Designing an antibody Fv against an Anaerobacillus DUF2642 protein

The target is a DUF2642 domain-containing protein from Anaerobacillus: MNPLKKLKENSTSVSLELKIPYRGLTSVYGTILDIDEEKHSLLFYTVDFHVVEHFNLKDIDHITAGNQILSFIFVKD

The starting Fv, numbered sequentially along each chain, is: VH: QVKLVQSGAEVKKPGASVKVSCKASGYTFTDYIYAWVRQAPGQGLEWIGEIDPANGKTNYAQKFQGRATMTADTSTSTVYMELSSLRSEDTAVYYCARSQKGIYKMGVWGQGTTVTVSS VL: DIQMTQSPSSLSASVGDRVTITCQASQDIRKFLNWYQQKPGKAPKLLIYYTYILHSGVPSRFSGSGSGTDYTFTISSLQPEDIATYYCQQSDDPPLTFGGGTKVEIK

Modelled complex:
Amino acid sequence: MNPLKKLKENSTSVSLELKIPYRGLTSVYGTILDIDEEKHSLLFYTVDFHVVEHFNLKDIDHITAGNQILSFIFVKD
Amino acid sequence: QVKLVQSGAEVKKPGASVKVSCKASGYTFTDYIYAWVRQAPGQGLEWIGEIDPANGKTNYAQKFQGRATMTADTSTSTVYMELSSLRSEDTAVYYCARSQKGIYKMGVWGQGTTVTVSS
Amino acid sequence: DIQMTQSPSSLSASVGDRVTITCQASQDIRKFLNWYQQKPGKAPKLLIYYTYILHSGVPSRFSGSGSGTDYTFTISSLQPEDIATYYCQQSDDPPLTFGGGTKVEIK
Repeated sequence: MNPLKKLKENSTSVSLELKIPYRGLTSVYGTILDIDEEKHSLLFYTVDFHVVEHFNLKDIDHITAGNQILSFIFVKD
Repeated sequence: QVKLVQSGAEVKKPGASVKVSCKASGYTFTDYIYAWVRQAPGQGLEWIGEIDPANGKTNYAQKFQGRATMTADTSTSTVYMELSSLRSEDTAVYYCARSQKGIYKMGVWGQGTTVTVSS
Repeated sequence: DIQMTQSPSSLSASVGDRVTITCQASQDIRKFLNWYQQKPGKAPKLLIYYTYILHSGVPSRFSGSGSGTDYTFTISSLQPEDIATYYCQQSDDPPLTFGGGTKVEIK
């Protein structure tokens, strides 16, 4: 079961905890719109900026949903 | 199972008010926002407004500002839409829909509530 | 408010035909556009969000494209079960206005 697919399907609001800051933030809140398994990236709506952005999975340390930390299982070394 | 169940049909006279309920089940109620959309007979879809039950914040189309009131009860996972000063032009099917801030995709809809306003 | 002009208002096509519906927004909506299908007596059903992303369970014959103010919805090969009215909706800025709808029939 792919936990990223569940987050997309449910439009769950999450925070991406980033390895490299995005526009000055290391934690970006929003929703996953689409998952590109070939490119290993997320299409993500950012609440703070009201824009849609691509994030490479390799650049994401982990994802949090509410008070829970969700394991990140699709990142290449 | 994820669903939205609305209250039954209403018949009202001009000048009255109507309050329609929409009960959510199968998921965490406060993780989403809720939209109300109506459709008059033979007409298209018209967005009325939305409510975020986590904080009670509402947003109404200007046409309905002052007449529509949306509320949420987190203890029963239910949203309400009240429309006052009813006119015959308010005769429509009223839908609630689960939405999400940002792209506002409305992927889950209630069955609709018919409101008829006649003298 | 953002006005959505949807065309055509109705169309008739044969099974297997390619069907194209357009929506034009009164301002740039930055691809925040959704498409819905509605059959008589039923609630609308989400097909596509953010211009081109198919909602879960939606057949691949449905597609969307566009940018700025101009958006297109396509059924690559019309099927009998696709008889419905289709609506676009801008999702960039409330009020989240709908297009006027396109009734699709089989001739």

All structures and changes in binding described here are predictions, not measurements.

Light-chain F32I is computed to be strongly unfavorable. In the starting design, our incumbent, this CDR-L1 phenylalanine rests against target strand residues Y45 and V52. Isoleucine is also hydrophobic but lacks the broad, flat ring that probably suits this surface. No reliable model of the mutant complex emerges.

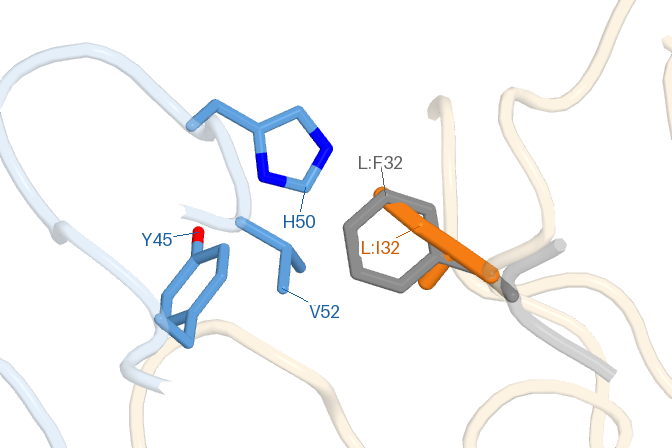
Light-chain F32I, with the old side chain in gray, the new in orange, and target Y45, H50 and V52 in blue. The close-ups each come from a single predicted structure, whose polar contacts are dashed; the text counts only contacts that most of the models share.

Heavy-chain Y32G together with light-chain Y49F is disfavored by the calculation. Both tyrosines hydrogen-bond to the target backbone, the first at N10 and the second at L33. Glycine removes a whole side chain and phenylalanine a hydroxyl, so both bonds are at risk. The variant cannot be placed confidently, and neither mutation can be blamed alone.

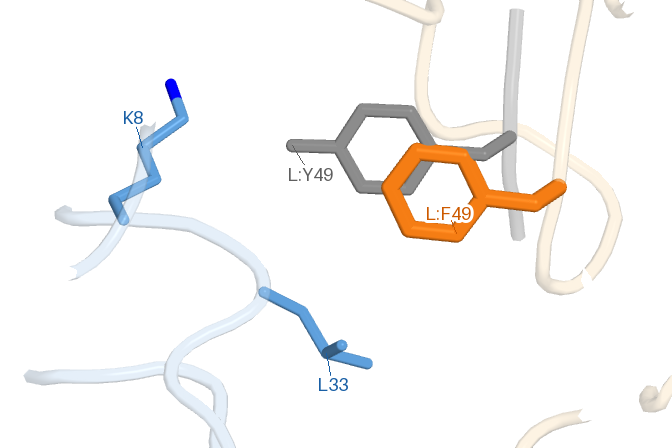
Light-chain Y49F beside target K8 and L33.

The calculation disfavors heavy-chain G102N. This CDR-H3 glycine only grazes target Y45 and H50. The asparagine's placement is uncertain, but the loop may lack room for a side chain or need glycine's backbone freedom.

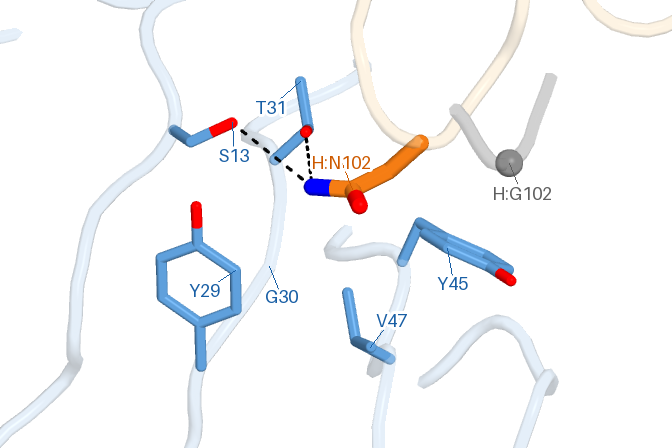
Heavy-chain G102N among target S13, Y29, T31, Y45 and V47.

Light-chain I53Y is strongly disfavored by the calculation. The CDR-L2 isoleucine lies against target L33 and D34. A long aromatic side chain may crowd that spot, though there is no dependable structure to confirm it.

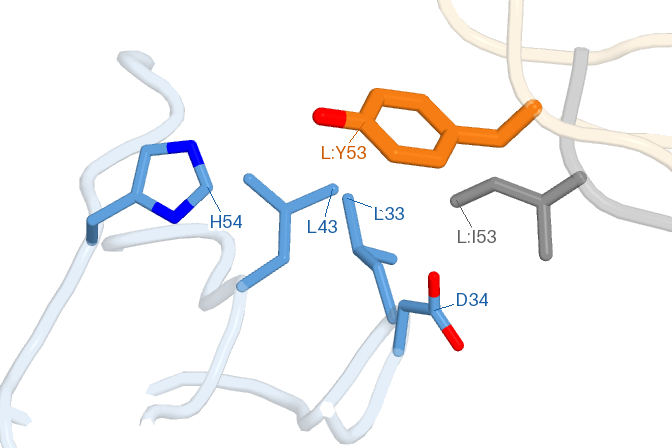
Light-chain I53Y with target L33, D34, L43 and H54.

For light-chain F32L, the computed effect is strongly unfavorable. Leucine branches farther from the backbone than isoleucine, yet it too yields no convincing complex. This suggests that target Y45 and V52 call for the ring's shape as well as its hydrophobicity.

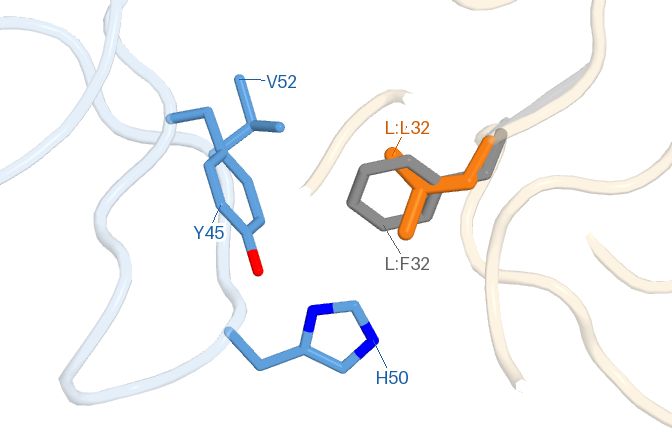
Light-chain F32L near target Y45, H50 and V52.

Heavy-chain G102S is computed to be unfavorable, and its binding geometry is unresolved. Even a small side chain is costly here, which supports the inference that glycine matters for space or loop conformation.

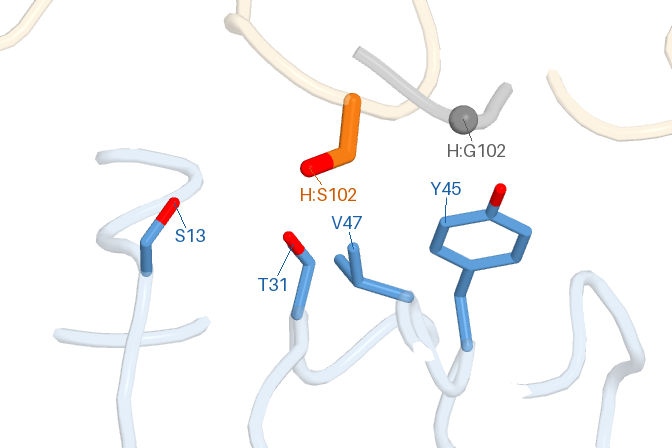
Heavy-chain G102S with target S13, T31, Y45 and V47.

Heavy-chain Y32F is computed to be about neutral, so the starting design remains the incumbent. The ring still meets target S11 but loses its hydrogen bond and packing at N10, while heavy-chain I103 gains contact with target Y45. Either the bond is worth little or the new contact offsets it.

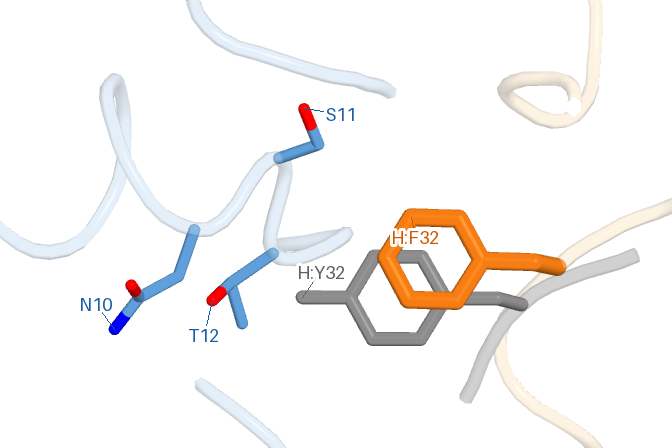
Heavy-chain Y32F beside target N10, S11 and T12.

The pair of heavy-chain Q100P and I103L is favored by the calculation and becomes the incumbent. Proline keeps glutamine's contact with target S11, while leucine retains target L33 and also reaches Y45. The backbone of heavy-chain G102 now hydrogen-bonds to that same tyrosine. Proline may stiffen CDR-H3 and leucine may fit the hydrophobic strand surface better, but their contributions cannot be separated.

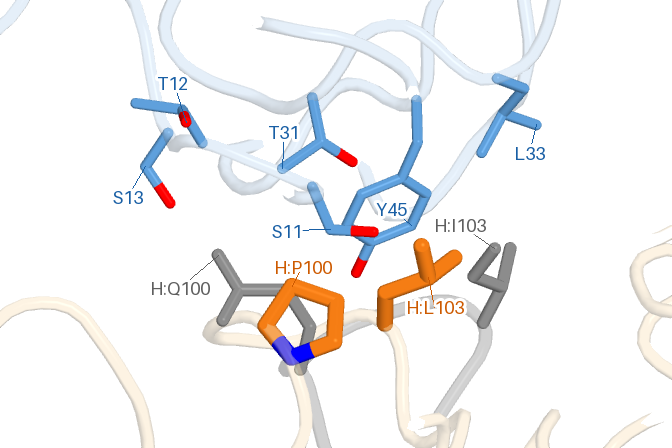
Heavy-chain Q100P and I103L with target S11, T31, L33 and Y45.

Heavy-chain Y32V makes little computed difference and is not kept. Valine gives up the bond to target N10 and the packing against S11, forming no lasting contact of its own. The tyrosine therefore seems to contribute little: a visible hydrogen bond need not be an important one.

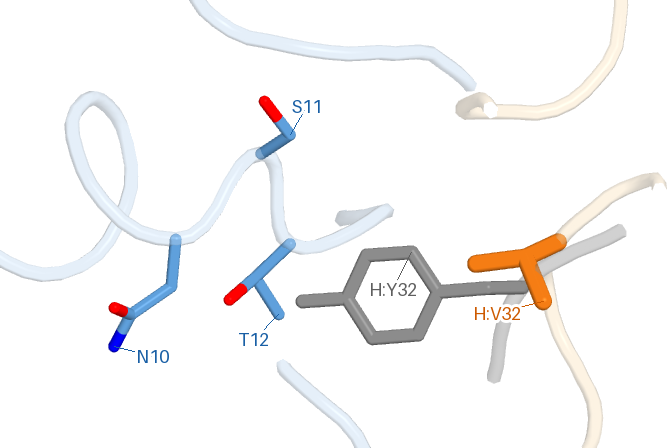
Heavy-chain Y32V near target N10, S11 and T12.

The calculation strongly disfavors light-chain F32V. In the incumbent the ring covers target Y45, H50 and V52, a patch that valine is presumably too small to span. As with isoleucine and leucine, no trustworthy bound arrangement results.

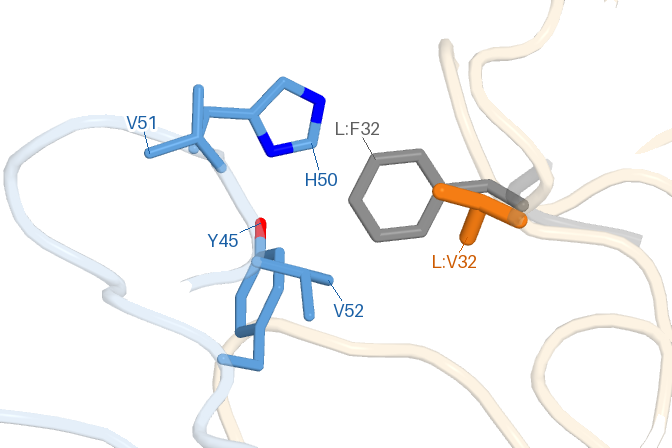
Light-chain F32V with target Y45, H50, V51 and V52.

Heavy-chain K101S is computed to be favorable and joins the incumbent. Lysine only brushes target S13, Y29, Y45 and V47, and serine brushes all but Y29. The contacts do not explain the gain; perhaps it helps to remove a long, charged side chain that has no acidic partner.

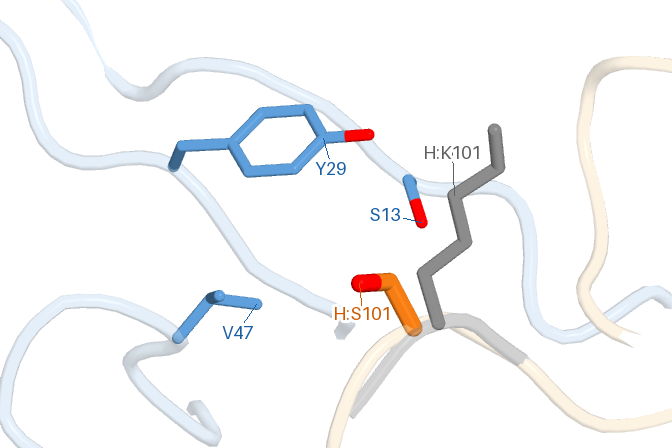
Heavy-chain K101S near target S13, Y29 and V47.

The calculation favors heavy-chain K105L, which is also carried forward. Lysine's hydrogen bond to target S11 gives way to a glancing contact. Elsewhere, heavy-chain L103 gains packing against target T31, while heavy-chain Y32 loses its packing against S11. The benefit may come from the loop settling differently, or from no longer stripping water from a charge.

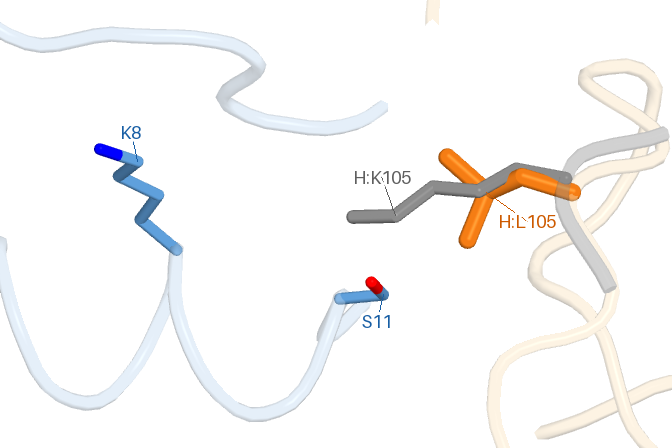
Heavy-chain K105L with target K8 and S11.

Heavy-chain L103V comes out roughly neutral in the calculation, and leucine stays. The shorter valine keeps target Y45 but loses T31 and L33, while heavy-chain Y32 regains target S11. This position apparently tolerates some variation in aliphatic size.

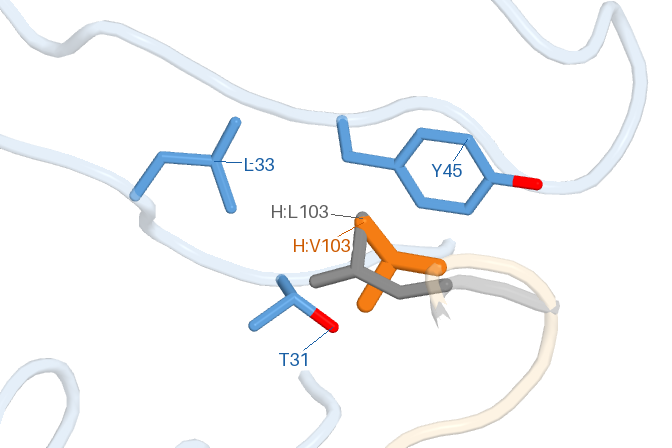
Heavy-chain L103V beside target T31, L33 and Y45.

Combining heavy-chain Y32R and L105F is computed to be unfavorable. Arginine hydrogen-bonds to the target backbone at both N10 and S11, where tyrosine bonds only at N10, and phenylalanine meets S11 more fully than leucine does. However, heavy-chain P100 loses contact with target T31. The new side chains may displace CDR-H3, although neither is tested alone.

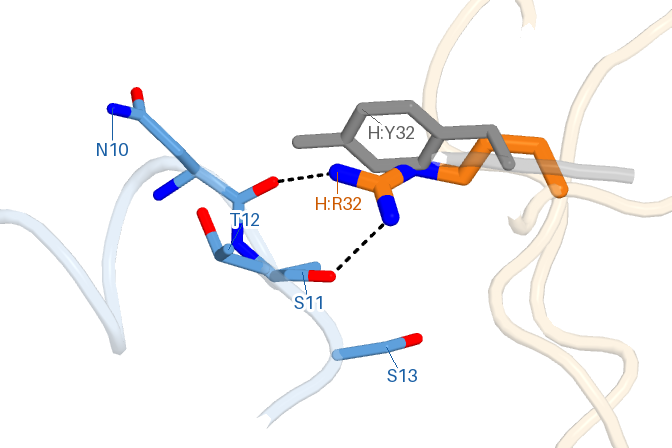
Heavy-chain Y32R with target N10, S11, T12 and S13.

Light-chain S56Y is computed to be essentially neutral, leaving the incumbent unchanged. Serine and tyrosine both lie against target helix residue E9, and the larger ring finds no additional partner.

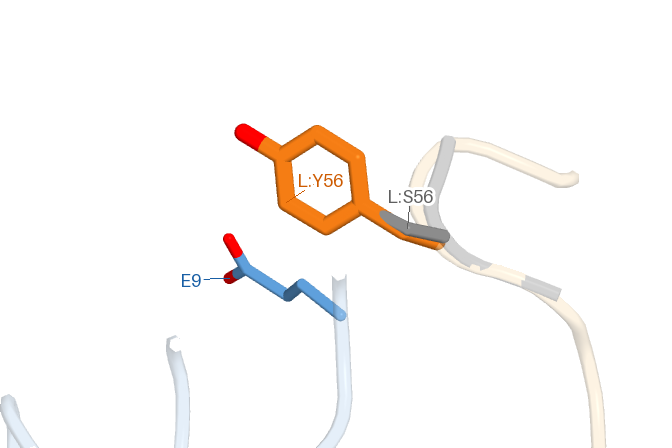
Light-chain S56Y next to target E9.

The variant with heavy-chain P100F and S101N is strongly disfavored by the calculation. Phenylalanine contacts target S11 and T31 just as proline does, while asparagine skims Y45 and V47 but no longer S13 or Y29. Heavy-chain L103 loses target T31, and heavy-chain Y32 regains S11. These modest shifts hardly explain so large a penalty; lost rigidity or added bulk could be responsible.

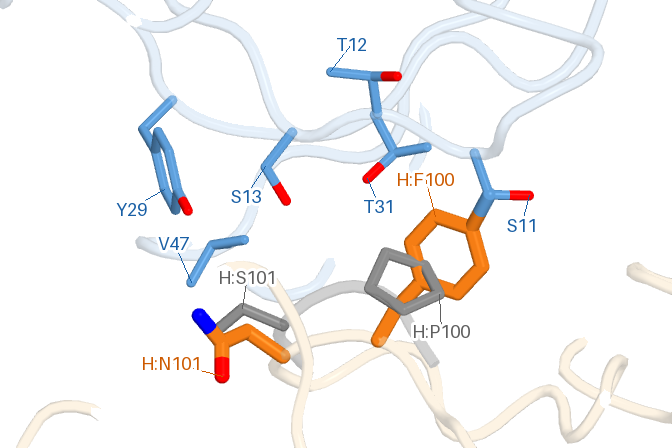
Heavy-chain P100F and S101N among target S11, S13, Y29, T31 and V47.

The best design carries heavy-chain Q100P, K101S, I103L and K105L, all in CDR-H3. The calculation strongly favors it over the start, with moderate confidence in the modelled interface. Its sequence is: VH: QVKLVQSGAEVKKPGASVKVSCKASGYTFTDYIYAWVRQAPGQGLEWIGEIDPANGKTNYAQKFQGRATMTADTSTSTVYMELSSLRSEDTAVYYCARSPSGLYLMGVWGQGTTVTVSS VL: DIQMTQSPSSLSASVGDRVTITCQASQDIRKFLNWYQQKPGKAPKLLIYYTYILHSGVPSRFSGSGSGTDYTFTISSLQPEDIATYYCQQSDDPPLTFGGGTKVEIK

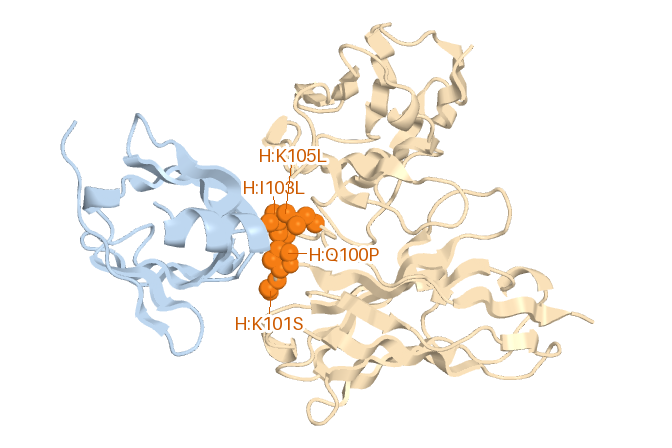
The final complex, with the target in pale blue, the binder in pale orange and the mutated side chains as orange spheres.

Against this target, the predictions favor hydrophobic coverage of the strand surface around L33, Y45 and V52. Light-chain F32 should keep its aromatic ring, since every aliphatic replacement tried is strongly disfavored, and light-chain I53 is better left compact than changed to tyrosine. Around them, light-chain Y49 and Y50 pack against target L33, and light-chain R30 and D92 hydrogen-bond to target H50, though none of these four is tested individually.

In heavy-chain CDR-H3, the predictions favor proline at 100 paired with an aliphatic residue at 103, a small serine at 101, glycine at 102 and leucine at 105. They argue against lysine at 101 or 105, a side chain at 102, and enlarging 100 and 101 together. Heavy-chain 32 and light-chain 56, which face the target's E9 to S11 stretch, tolerate the single mutations tried but offer no predicted gain in binding.